# A minibinder against DNA repair protein RecO

The target was the DNA repair protein RecO from Streptococcus.

Target sequence: MLKSITSKGLVLYNRNFRENDKLVKIFTEQAGKRMFFVKHARNSKLNPVIQPLVMADFLMKINDDGLSYIDDYQEIRTFQHINHDLFTMAYATYVVALADASIQDNEIDSALFVFCKKH

Starting binder: MRRRGKRRLKLILVMAEIALEMADEAATEEERDEPREVFELLEDVLRTGSDEAFDRLMDEFRRNHPERYRRLERVRRES

Every structure and outcome here came from computational prediction, and none was measured in an experiment.

## The two helices facing RecO

The first mutant combined L13M and E21Y on binder helix 1. Leu13 had rested on the target's Phe27 and Glu29, and Glu21 had formed a salt bridge with its Arg77. The mutant ranked lower than the starting design, which remained the baseline. No reliable pose emerged. Losing the charge pair may have mattered, though the methionine could also have contributed.

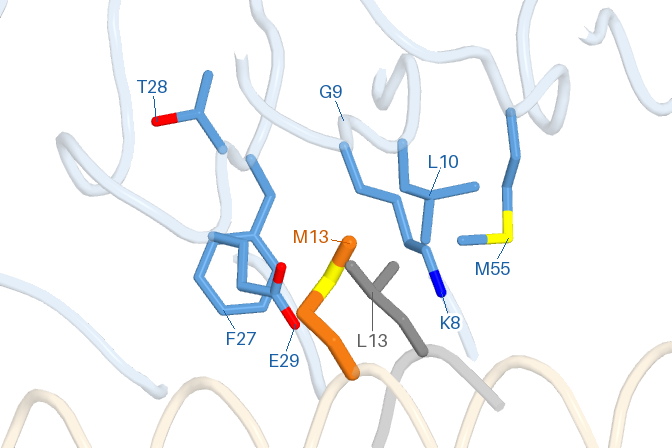
L13M near target Phe27, Glu29 and Met55, with the old side chain gray, the new one orange and target residues blue. Only one of the repeated predictions is pictured each time, with dashes for its possible hydrogen bonds; the text follows the consensus of the predictions, so the two can differ.

Next came A23L on helix 1 and E43D on helix 2. Ala23 had sat against RecO's Ile82 and Leu86, while Glu43 had grazed its Thr93. Computed binding went down sharply, and the binder could not be placed with confidence. Leucine may have been too large for the space around the alanine's methyl group.

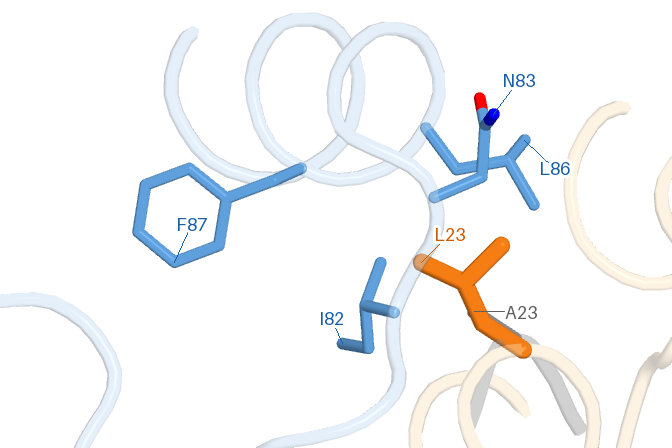
A23L, laid onto the baseline pose, near target Ile82, Asn83 and Leu86.

A23F put a ring at the same site, alongside L46M on helix 2, where Leu46 had touched target Ala97. This pair ranked far lower. Its pose was uncertain, but two mutants with larger residues at position 23 now suggested crowding there.

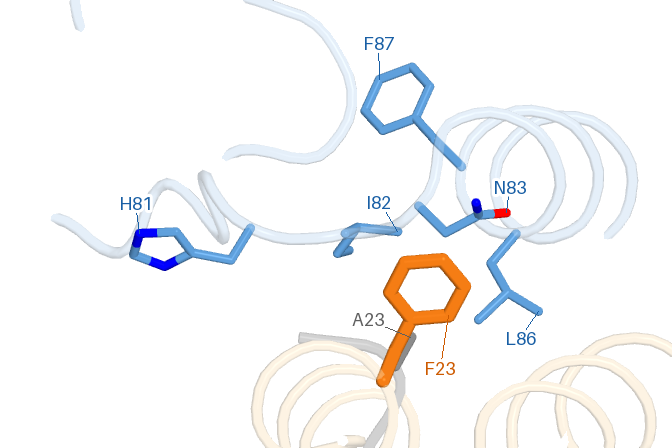
A23F, laid onto the baseline pose, near target His81, Ile82 and Leu86.

I12F and R36V replaced residues that had contacted RecO's Phe27 and Met89, respectively. Computed binding was about unchanged, and neither substitution was kept. In a shifted pose, Phe12 met target Phe27 and Ala99, and Val36 met target Phe87 and Tyr91. Binder Arg2 and Arg32 gained salt bridges to target Asp109 and Asp85, perhaps offsetting helix 1's lost contacts with target Tyr94.

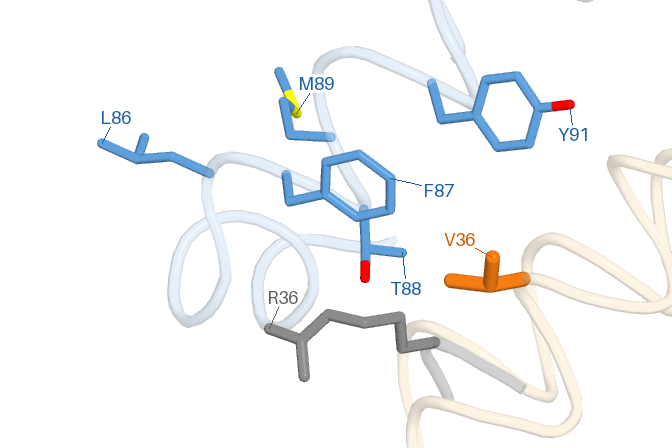
R36V with target Phe87, Met89 and Tyr91.

E17D shortened an acid that had bridged to the target's Lys8 and Arg77 and lain against its Met55, while L46R put a charge beside target Ala97. The mutant was expected to be a much weaker binder. It had no dependable pose. Aspartate might have fallen short of its partners, or arginine might have suited the nonpolar surface poorly.

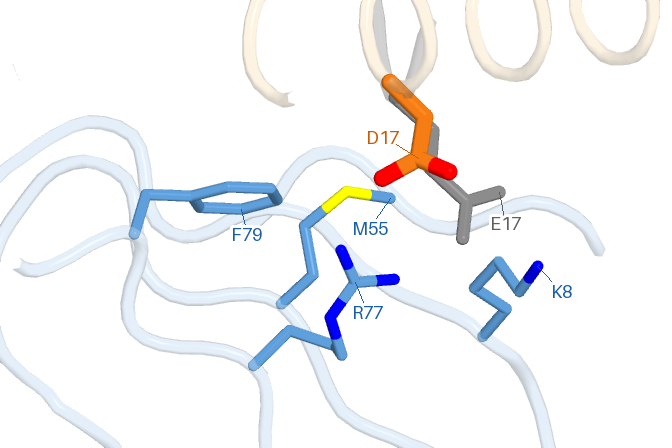
E17D, laid onto the baseline pose, near target Lys8, Met55 and Arg77.

K6R was paired with L46F. Lys6, on helix 1, had only brushed target Gln30, and Leu46 had leaned on target Ala97. The mutant ranked far higher and became the baseline. Phe46 spread across RecO's helical Thr93, Tyr94, Ala97 and Leu98, whereas Arg6 made only glancing contacts. Burial of the broad ring seemed the likelier cause, although neither substitution was tested alone.

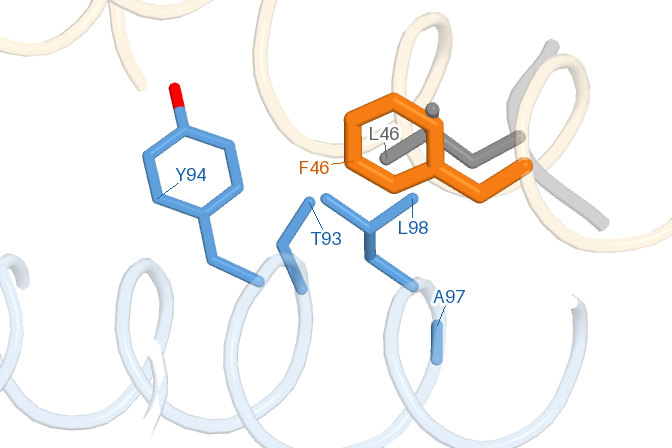
L46F with target Thr93, Tyr94, Ala97 and Leu98.

## RecO's strands and the helix beside them

L13F and L20A changed two leucines on helix 1. Leu13 had lain among target Lys8, Phe27, Glu29 and Met55, and Leu20 against target Phe79 and Tyr94. Computed binding fell steeply, leaving no trustworthy pose. A rigid ring may have fitted the strands badly, and alanine may have left a hydrophobic gap.

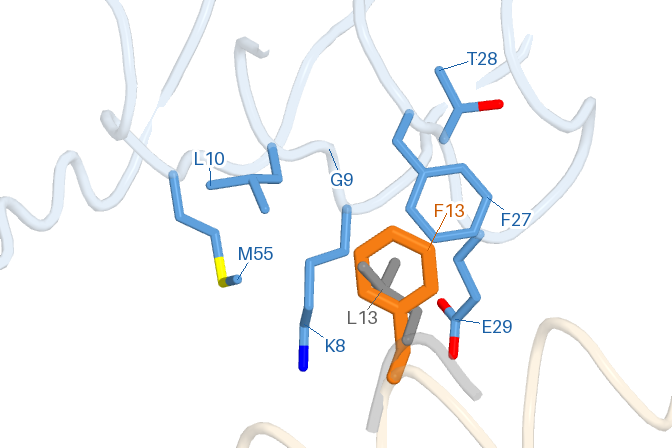
L13F with target Lys8, Phe27, Glu29 and Met55.

On helix 2, F39L came with E43L. Phe39 had covered RecO's Leu86, Met89, Ala90 and Tyr94, and Glu43 had touched its Ala97. Together the substitutions were expected to hurt greatly. The binder's placement was unresolved, so loss of the ring's packing was only a possible explanation.

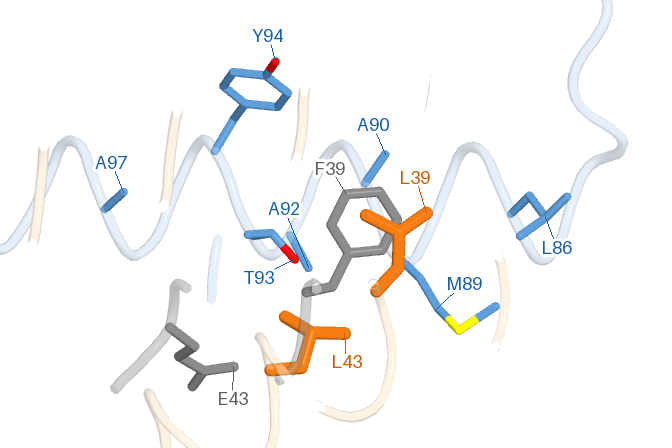
F39L and E43L with target Leu86, Met89, Ala90, Tyr94 and Ala97.

R6K restored lysine at a position lightly touching target Glu29 and Gln30, and D24N removed a charge from helix 1. Asp24 had hydrogen-bonded to the backbone of RecO's loop at Gln80, His81 and Ile82. The mutant ranked far below the baseline and lacked a reliable pose. Since the starting design had docked with Lys6, suspicion fell on Asn24: a carboxylate can accept hydrogen bonds from backbone NH groups through both oxygens, whereas an amide has only one.

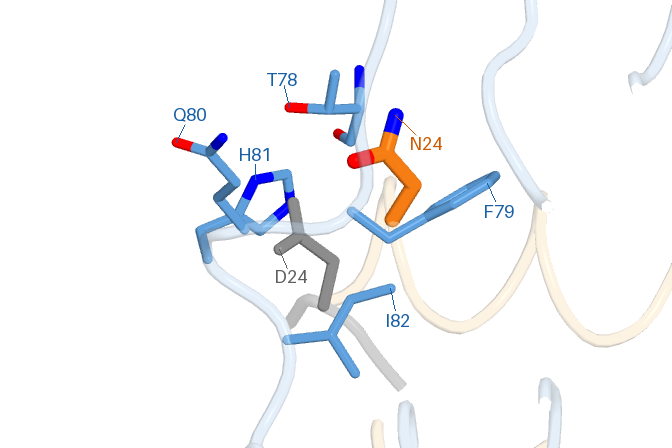
D24N with target Gln80, His81 and Ile82.

The next mutant carried M22L, D33R and F39I. Met22 and Asp33 had made no lasting contact with RecO, while Phe39 had packed along its helix between Leu86 and Tyr94. Computed binding dropped a long way, and no clear pose was found. Losing the ring was the most direct interface change, but the other substitutions could have disturbed the binder's own fold.

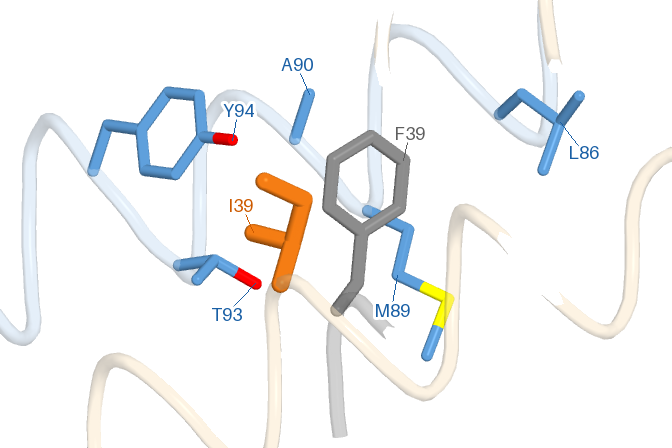
F39I, laid onto the baseline pose, near target Leu86, Ala90 and Tyr94.

D24Y replaced the aspartate that had held RecO's loop, and R47V shortened a helix 2 residue that had rested on target Ala97. This was expected to be a far weaker binder. Its placement was doubtful. A bulky tyrosine probably could not reproduce the aspartate's backbone hydrogen bonds, though the valine's share remained unknown.

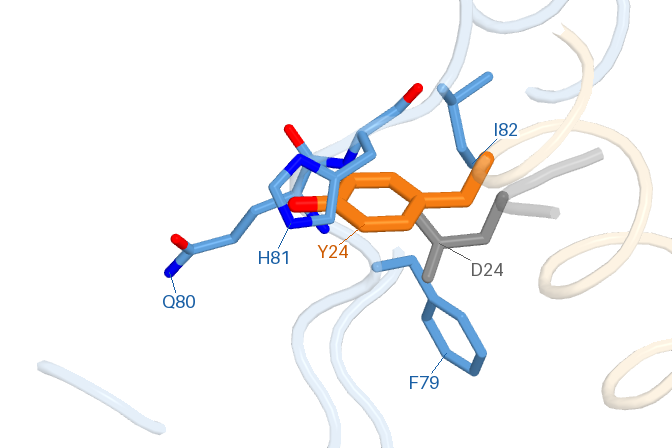
D24Y, laid onto the baseline pose, near target Phe79, Gln80, His81 and Ile82.

## The Glu29 loop and the surface around Leu86

L9N on helix 1 was combined with R32V on helix 2. Leu9 had contacted target Phe27 and Gly32, and Arg32 target Asn83 and Leu86. The mutant ranked higher, and both substitutions entered the baseline. Asn9 stayed on target Phe27 and hydrogen-bonded to the backbone of target Glu29, while Val32 kept the arginine's partners. The new bond may have helped outweigh losses elsewhere, including binder Glu17's salt bridge to target Lys8.

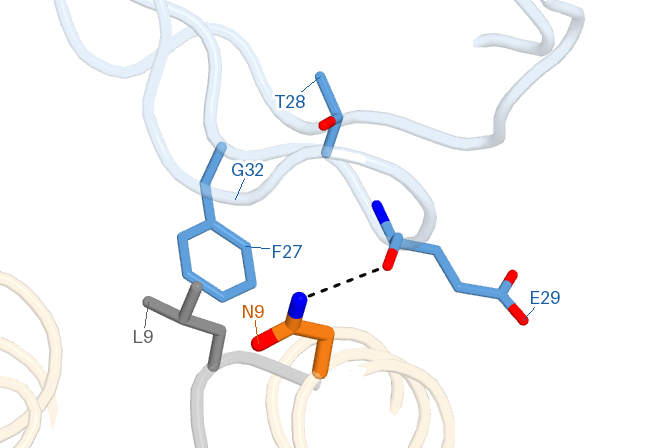
L9N with target Phe27, Glu29 and Gly32.

F39I was then tried with L42G. Phe39 had sat on RecO's Leu86 and Ala90, and Leu42 had skimmed its Tyr94. Computed binding went down heavily. The pose moved, neither new residue held a steady target contact, and binder Asp24 lost its bond to the backbone of target Gln80. Glycine may have loosened helix 2 just as the ring's packing was removed.

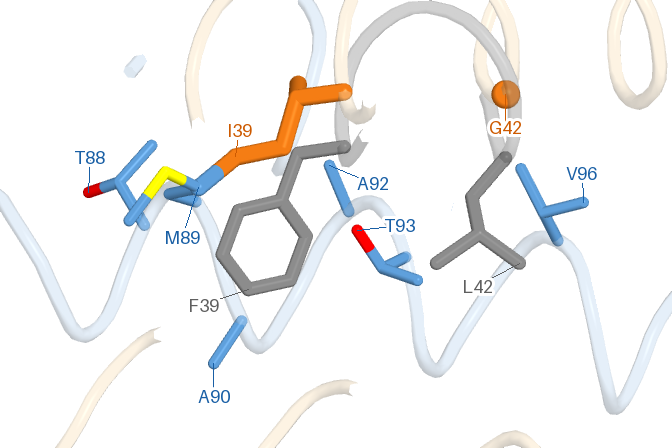
F39I and L42G near target Met89, Ala90 and Thr93, with the old binder laid onto the new pose.

P35A, F39I and E43L altered successive turns of helix 2. Pro35 had touched target Leu86, Phe39 target Leu86 and Ala90, and Glu43 target Thr93. The trio was expected to help and was carried forward. Leu43 packed against RecO's Ala90, Thr93 and Tyr94, while Ala35 and Ile39 made only faint contact. Leucine plausibly took over the ring's hydrophobic role, and replacing proline may have let the helix settle differently. Context evidently mattered, since F39I and E43L had each appeared in mutants that ranked far lower.

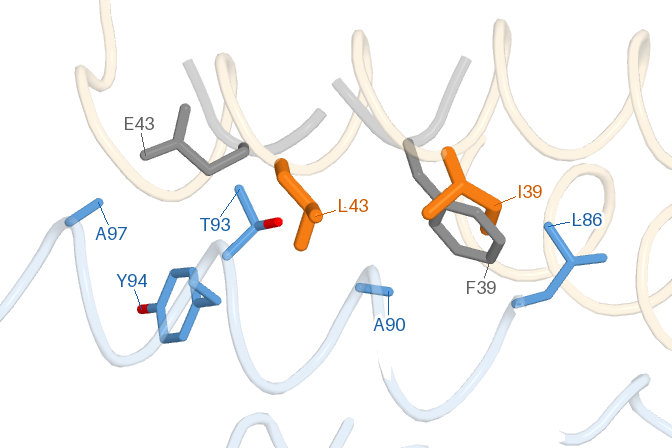
E43L and F39I with target Leu86, Ala90, Thr93 and Tyr94.

## Around Leu10 and Tyr94 of RecO

L13R and D24H both changed helix 1. Leu13 had nestled among target Lys8, Gly9, Leu10, Phe27, Glu29 and Met55, and Asp24 had bonded to the backbone of target Gln80 and His81. The mutant ranked much lower, with no credible pose. A charge in the leucine's site, loss of the carboxylate, or both could have been responsible.

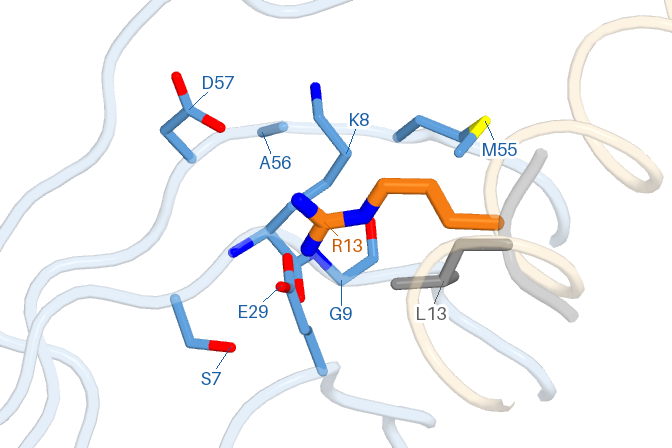
L13R, laid onto the baseline pose, near target Lys8, Glu29 and Met55.

I39F restored one ring while F46A removed another. Ile39 had scarcely reached target Ala90. Phe46 by now lay against RecO's Leu10, Leu12, Phe27 and Tyr94, with a backbone hydrogen bond to its Lys33. The swap was expected to hurt severely. Phe39 regained target Leu86, Ala90 and Tyr94, but Ala46 merely grazed target Ala97. The restored ring apparently could not compensate for emptying the hydrophobic site around position 46.

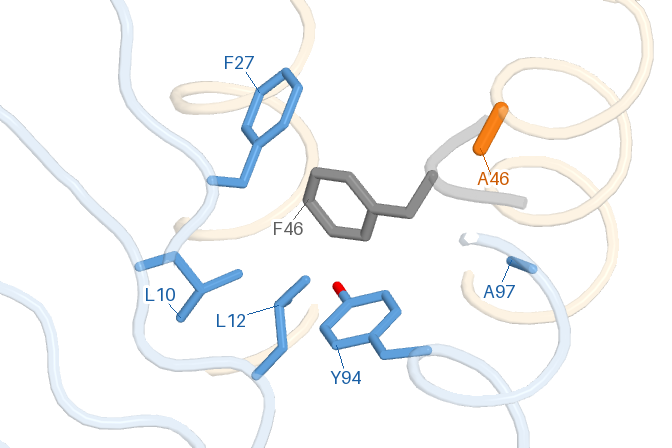
F46A with target Leu10, Leu12, Phe27, Tyr94 and Ala97.

A16L, E21K and L43F came together. Ala16 had lightly touched target Leu10, Glu21 had paired with target Arg77, and Leu43 had covered target Ala90, Thr93 and Tyr94. Computed binding fell far below the baseline. In a shifted pose, Leu16 reached target Leu10 and Tyr94, but Lys21 made no salt bridge, Phe43 kept only target Thr93, and Phe46 lost target Leu10. Charge reversal beside an arginine and added bulk were both plausible causes.

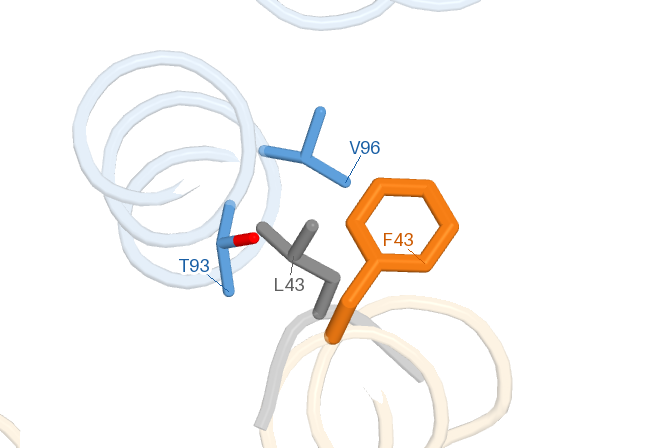
L43F near target Thr93 and Val96, with the old binder laid onto the new pose.

## The whole interface

The best design carried K6R, L9N, R32V, P35A, F39I, E43L and L46F. It ranked far higher than the start, and its interface was predicted with confidence.

Final binder: MRRRGRRRNKLILVMAEIALEMADEAATEEEVDEAREVIELLLDVFRTGSDEAFDRLMDEFRRNHPERYRRLERVRRES

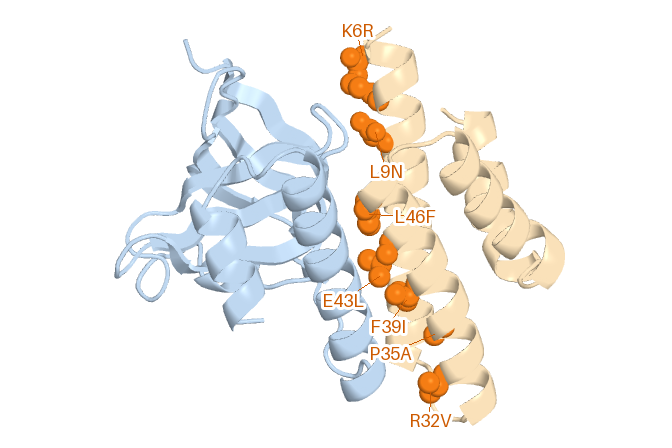
The final complex, with RecO pale blue, the binder pale orange and side chains that differ from the start as orange spheres.

Because substitutions always came in groups, preferences at single positions remained inferences. On binder helix 1, the predictions favored leucines at 13 and 20 against RecO's strands, glutamates at 17 and 21 beside its Arg77, and a small residue at 23. They also favored short polar side chains that hydrogen-bonded to loop backbone: Asn9 at target Glu29, and Asp24 at target Gln80 and His81.

On helix 2, they favored an aromatic ring at 46 between RecO's strands and its Tyr94, with valine sufficient at 32. Leucine at 43 was favored in the company of Ala35 and Ile39, the only setting in which giving up Phe39 ranked higher.

The changes to avoid, as far as the predictions went, were replacing Leu13 or Asp24, enlarging Ala23, trimming Leu20 or Phe46 to alanine, shortening Glu17, removing the negative charge at 21, and putting glycine at 42.